User: A loop tyrosine, with phenylalanines nearby, stands out at this site on signal peptidase I from Cyanophyceae. How does my 68-residue minibinder engage it?

Target: MRLIHPKGQQVIRKSLWDTLWIAGPGICLWLALRWIAPINTVPSASMEPTIKAGSRVLVNRLYYRGEVNPERGDVVVFDSGFRMDREPVMFTKRVVAIPGDRVAIISGELLVNNRAIAEDYATVSNDDFAEVTIPEGHYFLMGDNRNNSYDSRFLGVISRSQIEGRVSRLLSFDKSFFASPNQSDG

Starting binder: MSFSRAMYERLKEARKAGLDDEEVAIRLFRELWQEFKELGIESEDLEDFSDDESPSENFKKFLMLHMP

Structure prediction before any mutation:
Amino acid sequence: MRLIHPKGQQVIRKSLWDTLWIAGPGICLWLALRWIAPINTVPSASMEPTIKAGSRVLVNRLYYRGEVNPERGDVVVFDSGFRMDREPVMFTKRVVAIPGDRVAIISGELLVNNRAIAEDYATVSNDDFAEVTIPEGHYFLMGDNRNNSYDSRFLGVISRSQIEGRVSRLLSFDKSFFASPNQSDG
Amino acid sequence: MSFSRAMYERLKEARKAGLDDEEVAIRLFRELWQEFKELGIESEDLEDFSDDESPSENFKKFLMLHMP
Repeated sequence: MRLIHPKGQQVIRKSLWDTLWIAGPGICLWLALRWIAPINTVPSASMEPTIKAGSRVLVNRLYYRGEVNPERGDVVVFDSGFRMDREPVMFTKRVVAIPGDRVAIISGELLVNNRAIAEDYATVSNDDFAEVTIPEGHYFLMGDNRNNSYDSRFLGVISRSQIEGRVSRLLSFDKSFFASPNQSDG
Repeated sequence: MSFSRAMYERLKEARKAGLDDEEVAIRLFRELWQEFKELGIESEDLEDFSDDESPSENFKKFLMLHMP
């Protein structure tokens, strides 16, 4: 601690130190939680109707640690390979096939291992997709909005290392607390 | 045919040819957008783009609105 000085320089440094000491642990905890469980915006319509365009989702970045691998049906966030302003562009899609699976779309119907998959969450595809066998360590990802999604049908399979987390929940925001009843009644 | 679907197919073909860098993607976007305008093809996807912006800025809009 520097001695008290009639100029404000010592007061400014002491006040900054006290602020960091008191608030620092809370800031560190907040930053850790933001990293582990970030809130991502899904800007495109590719996951509709499951996730409406512009919705926010809670992502668990620790879900797929060493022992746990993506499973069919999981909604994941992955590094698309695209960059914007030197930052990775993260995509949100559903795992429809895992290593060893064979995937095709025939007459609009998704087939995994030659079995038609009932997909309550997805729109019907207008286009077929030739059968692909998923290599080890790779996943086949598709948007639920099958006719408006840039996914593995165009990108190819996605490696395990590109998968950054699992979408754990769709965040809801109740606007009713902020709405003015007098204005809406007119 | 929507603009987004046409763009996805162009990017797929470029990726097959090993031409998957960002500059190629921007060029494909510009060419397809000009093609749609010259042919008079209407698409709701095109409403977000402006001739006043560079092809790079319009592709960034496409990337963020129609691909993630």

Advisor: Every structure and binding outcome here is computed, not measured. That tyrosine, the target's Tyr150, meets Tyr8 and Leu11 of binder helix 1, which also runs along target Phe154. Helix 3 covers the target's Phe82, Met84 and Phe91, and the binder's terminal Pro68 rests against target Pro43.

User: Is the Tyr8→Trp/Met67→Trp candidate likely to gain or lose affinity?

Advisor: It is predicted to lose a great deal. Binder Tyr8 lies against the target's Ser149, Tyr150 and Phe154, and binder Met67 against its Phe82, Phe91 and Tyr150. With both tryptophans, no reliable complex emerges. Either bulky ring may overfill its space.

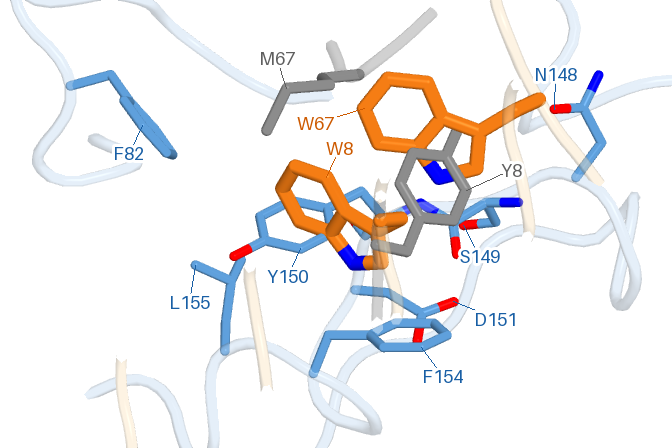
Tyr8→Trp/Met67→Trp overlaid on the earlier pose, with old side chains gray, new ones orange and target residues, including Phe82, Tyr150 and Phe154, blue. Each close-up shows one of several predicted models, with close polar atoms joined by dashes; the text counts only contacts that most of the models share.

User: Predict the effect of Phe59→Trp/Leu65→Asn on complex formation.

Advisor: It is predicted to be strongly disfavoured. In helix 3, Phe59 only grazes target Phe82, and Leu65 the target's Pro43 to Ala45, yet the candidate cannot be placed with confidence. Such light contacts do not explain the loss; the binder's own packing may suffer.

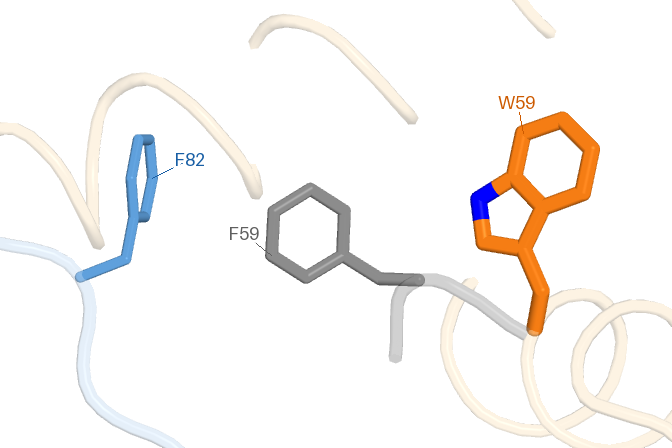
Phe59→Trp overlaid on the earlier pose, beside target Phe82.

User: Does binding get worse or better with Tyr8→Asp?

Advisor: Much worse, the prediction says. Tyrosine hydrogen-bonds to target Asn148 and covers the neighbouring aromatic patch, whereas aspartate yields no convincing complex. A short, charged side chain probably suits that greasy surface poorly.

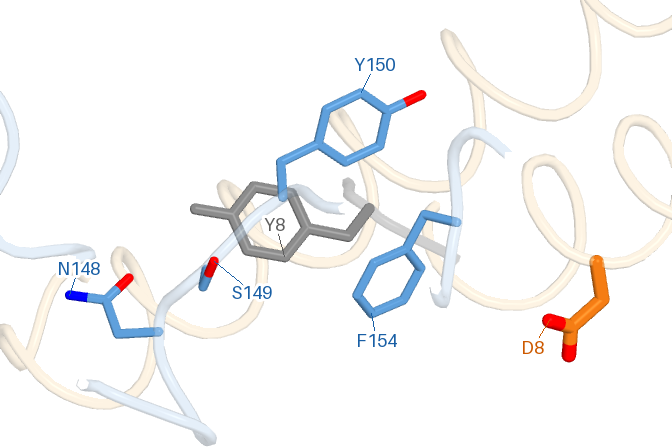
Tyr8→Asp overlaid on the earlier pose, with target Asn148, Tyr150 and Phe154.

User: Is the binder improved by Leu11→Val/Pro68→Trp?

Advisor: It appears not; predicted binding worsens. Val11 keeps target Tyr150 and adds Phe82. Trp68 reaches target Val89 but gives up a backbone hydrogen bond to Lys93. Binder Met64 shifts from the target's Met84 to its Pro43 and Ser44, and binder Lys12 loses its bond to the backbone of target Arg153. The losses may outweigh the gains, though neither mutation can be singled out.

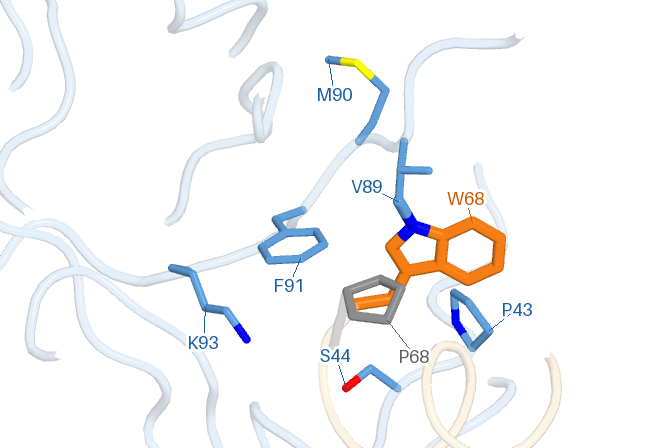
Pro68→Trp with target Pro43, Val89, Phe91 and Lys93.

User: Does Glu9→Met/Met64→Ile bind less or more avidly than the working design?

Advisor: Far less avidly, as modelled, so the starting sequence remains the working design. Glu9 in helix 1 leans on target Phe154, and Met64 in helix 3 on target Met84. The candidate has no dependable bound arrangement to show which change matters.

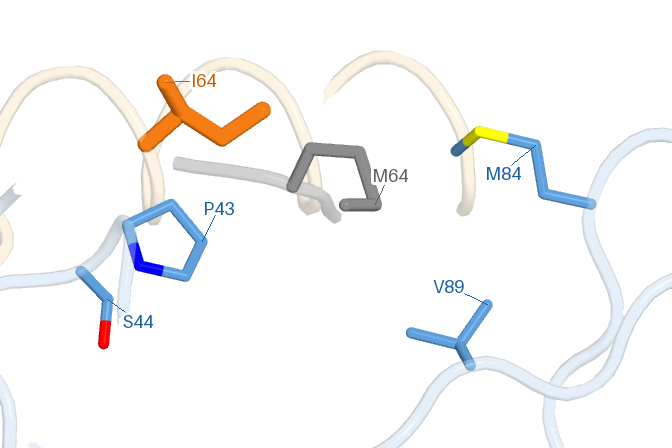
Met64→Ile overlaid on the earlier pose, near target Pro43 and Met84.

User: Characterise the effect of Tyr8→Phe/Phe36→Trp.

Advisor: Favourable: predicted binding improves, and both mutations enter the working design. Phe8 loses the hydrogen bond to target Asn148 but still covers Ser149, Tyr150 and Phe154, so the hydroxyl seems dispensable. Position 36, in helix 2, makes no lasting target contact before or after. The contacts do not explain the gain, which could come from either mutation.

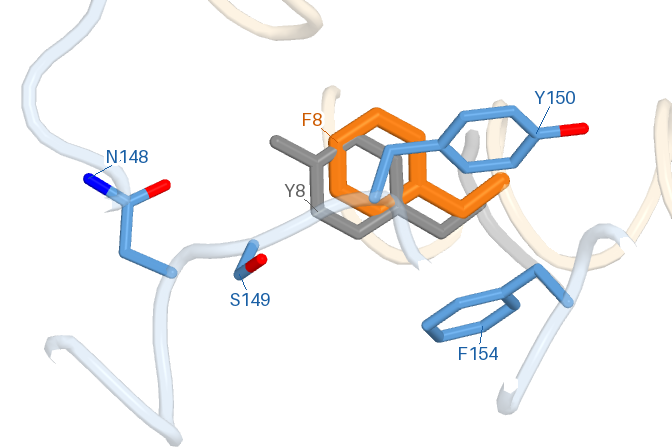
Tyr8→Phe with target Asn148, Ser149, Tyr150 and Phe154.

User: Is His66→Leu likely to gain or lose affinity?

Advisor: A large loss is expected. His66 in helix 3 merely brushes the target's Ser44 and Tyr150, but leucine leaves no credible complex. Histidine may have a polar or structural role that these contacts do not reveal.

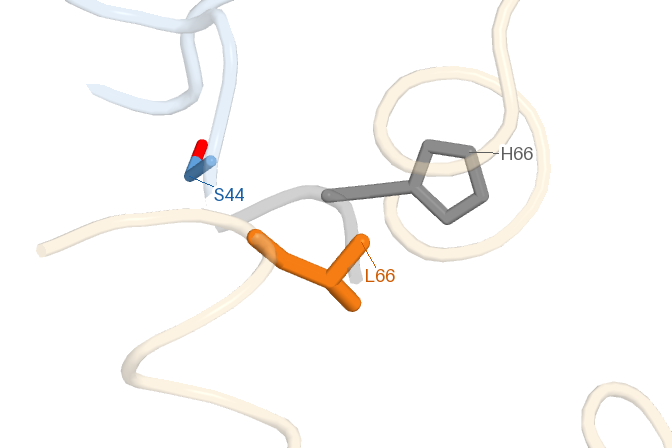
His66→Leu beside target Ser44.

User: Predict how Pro68→Met affects complex formation.

Advisor: It is predicted to be strongly favoured, and Met68 is carried forward. Proline's backbone hydrogen bonds to the target's Ser44, Ser46 and Lys93 give way to a backbone-to-backbone bond with its Thr92. Methionine keeps target Pro43 and Phe91 and adds Val89, while binder Leu63 also reaches Phe91. Unlike proline, methionine has a backbone NH and a flexible side chain, which plausibly let it pair with this strand and fit its hydrophobic face.

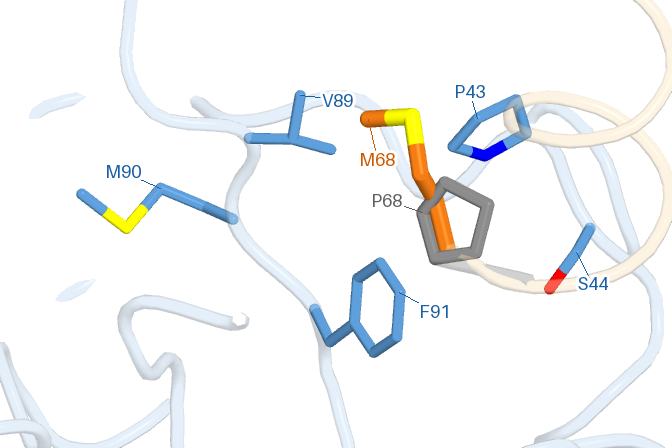
Pro68→Met with target Pro43, Val89 and Phe91.

User: Is binding worse or better with Lys12→Arg?

Advisor: Neither, by prediction, so lysine stays. Both rest on target Phe154 from helix 1. Arginine adds a hydrogen bond to the backbone of target Arg153, but lysine makes that bond in the starting design, so it probably offers little new.

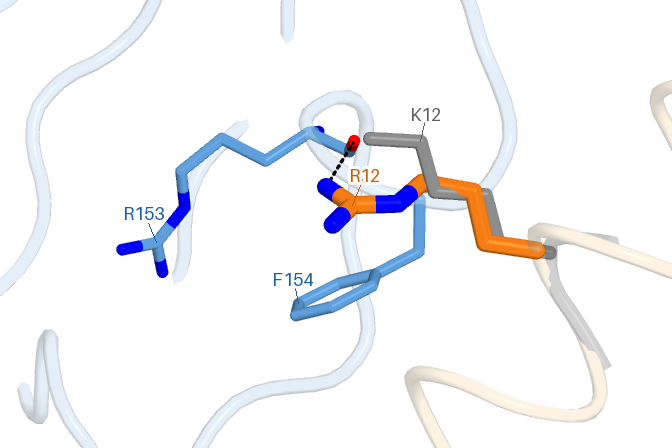
Lys12→Arg with target Arg153 and Phe154.

User: Does Phe8→Val/His66→Ser improve the binder?

Advisor: It appears not; computed binding falls sharply. The ring against target Tyr150 and Phe154 goes, as does the histidine skimming target Ser44, Asn148 and Tyr150, and the binder's placement becomes uncertain. Either smaller side chain could be responsible.

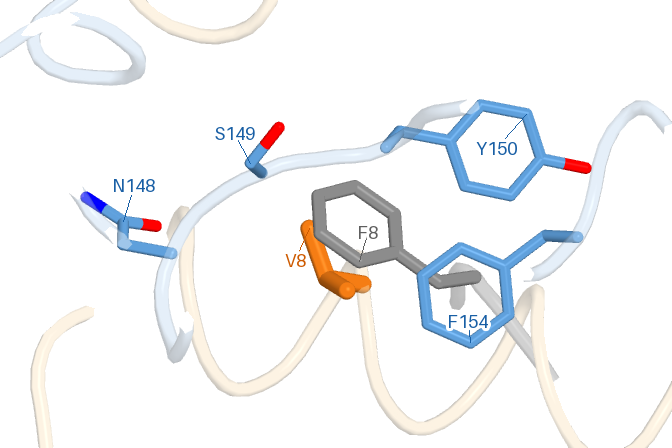
Phe8→Val with target Ser149, Tyr150 and Phe154.

User: Does Leu63→Met/Met64→Gln bind less or more avidly?

Advisor: About equally avidly in the prediction, and neither is kept. In helix 3, Met63 retains target Phe82 but trades Val89 and Phe91 for Met84, perhaps an even hydrophobic exchange. Gln64 preserves the contact with target Pro43 and the backbone bond to target Ser44.

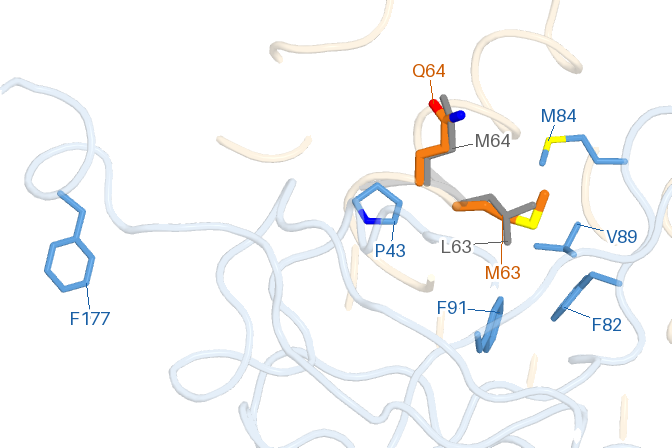
Leu63→Met/Met64→Gln with target Pro43, Phe82, Met84 and Phe91.

User: Characterise Met64→Gln alone.

Advisor: Neutral: predicted binding is essentially unaltered, and methionine stays. Glutamine again touches target Pro43 and bonds to target Ser44 through its backbone, which may be why the side chain matters little. Binder Glu22 also comes near the like-charged target Asp85, without evident cost.

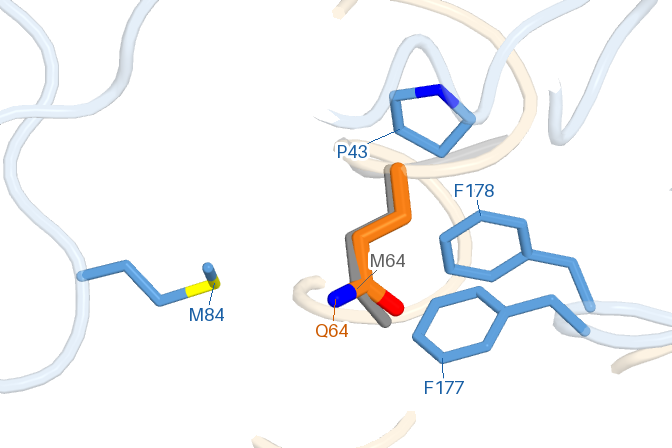
Met64→Gln with target Pro43 and Met84.

User: Assess whether Leu11→Tyr/Met67→Thr gains or loses affinity.

Advisor: It is expected to lose heavily. Tyr11 hardly meets target Tyr150, where leucine sits snugly, and the shorter Thr67 no longer reaches target Phe82. The binder's Arg5 and Leu63 come away from target Phe154 and Phe91 respectively, and binder Met68 loses its bond to target Thr92. Together the mutations seem to loosen both contacting helices.

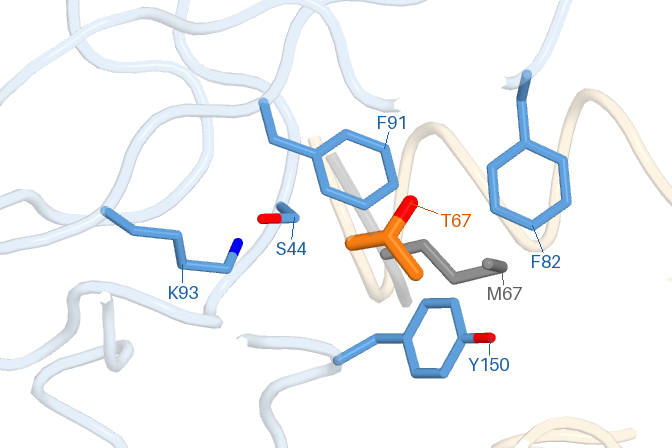
Met67→Thr with target Phe82, Phe91, Lys93 and Tyr150.

User: What does Lys60→Arg do to complex formation?

Advisor: It is predicted to leave it about the same, so lysine remains. Either side chain extends from helix 3 along target Met84 and forms a salt bridge with Asp85. A long, positive residue appears sufficient.

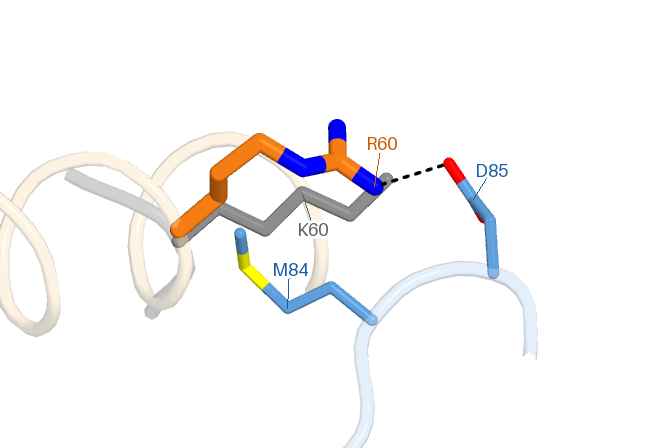
Lys60→Arg with target Met84 and Asp85.

User: Does binding get worse or better with Lys16→Ala/Glu22→Gln?

Advisor: Better, as modelled, and both join the working design. In helix 2, Glu22 scarcely reaches target Arg83, whereas Gln22 hydrogen-bonds to that residue's backbone and lies against target Phe82. Removing a negative charge near target Asp85 may also help. Position 16 in helix 1 has no persistent target contact either way, but the two contributions cannot be separated.

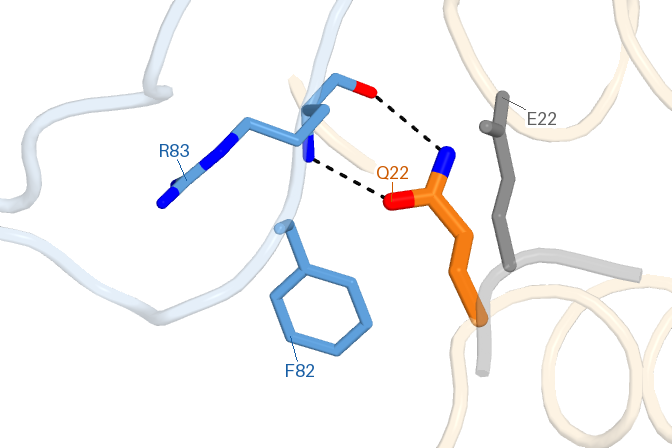
Glu22→Gln with target Phe82 and Arg83.

User: Is this binder improved by Met64→Ile?

Advisor: It appears not; predicted binding barely changes, and methionine stays. Isoleucine keeps target Pro43 and Met84 but loses the backbone bond to target Ser44, while binder Leu63 slips off Met84. This tolerance suggests that the earlier Glu9→Met/Met64→Ile loss stems from position 9 or the combination, although the surrounding design now differs.

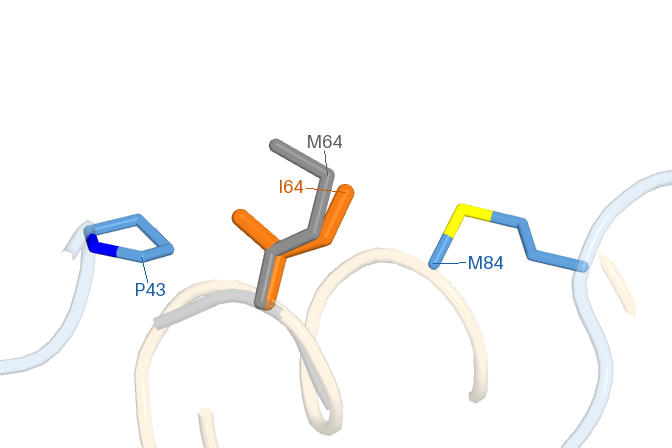
Met64→Ile with target Pro43 and Met84.

User: Does Phe8→Gln/Leu11→Val bind less or more avidly?

Advisor: Far less avidly, by prediction. Both original side chains press on target Tyr150, and their replacements give no trustworthy complex. A polar glutamine and a smaller valine probably cover the aromatic patch poorly.

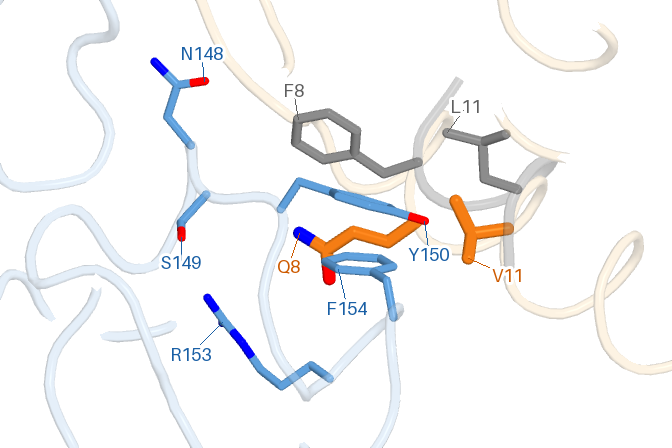
Phe8→Gln/Leu11→Val overlaid on the earlier pose, with target Tyr150 and Phe154.

User: Characterise the effect of Phe8→Ile.

Advisor: Unfavourable: predicted binding suffers greatly. Isoleucine keeps target Tyr150 but loses Ser149 and Phe154. Binder Lys12 loses its bond to target Arg153, and binder Leu63 leaves target Met84 and Val89. Hydrophobicity alone seems insufficient; a flat ring is probably needed to span the patch.

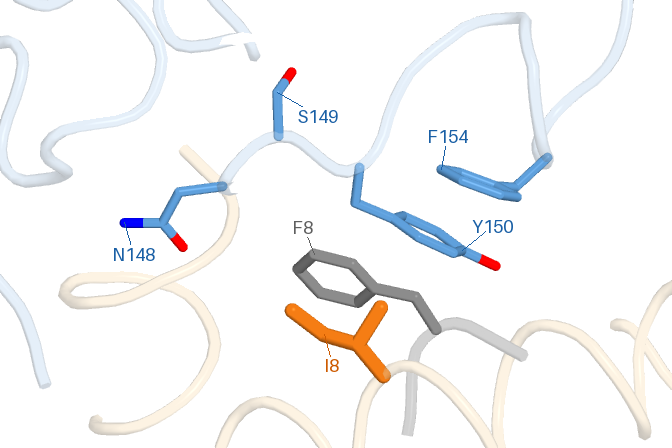
Phe8→Ile with target Ser149, Tyr150 and Phe154.

User: Which design comes out best, and what does this target want?

Advisor: The best carries Tyr8→Phe/Lys16→Ala/Glu22→Gln/Phe36→Trp/Pro68→Met. It is predicted to bind far better than the start, with a confidently modelled interface.

Final binder: MSFSRAMFERLKEARAAGLDDQEVAIRLFRELWQEWKELGIESEDLEDFSDDESPSENFKKFLMLHMM

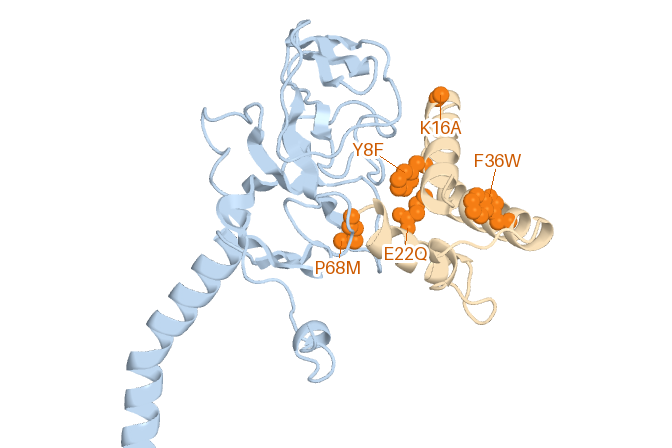
The whole final complex, with the target pale blue, the binder pale orange and side chains that differ from the start as orange spheres.

The predictions favour covering two hydrophobic patches. At the target's Tyr150 and Phe154, they prefer a six-membered aromatic ring at binder position 8, alongside Leu11. Across the target's Pro43, Phe82, Val89 and Phe91, they favour leucine or methionine at binder position 63 and methionine at 67 and 68. Met68, with its backbone bond to target Thr92, gives the clearest single gain.

Around these patches, the favoured design sets binder Arg5 against target Asp127, lysine or arginine at 60 against target Asp85, either of those at 12 beside target Phe154, and neutral Gln22 by the backbone of target Arg83. Binder position 64 accepts methionine, glutamine or isoleucine.

The predictions argue against aspartate or isoleucine at binder position 8, and against leucine at 66 despite histidine's light contact. Replacing binder Glu9, Leu11, Phe59, Leu65 or Met67 also looks risky, though that evidence comes only from paired mutations.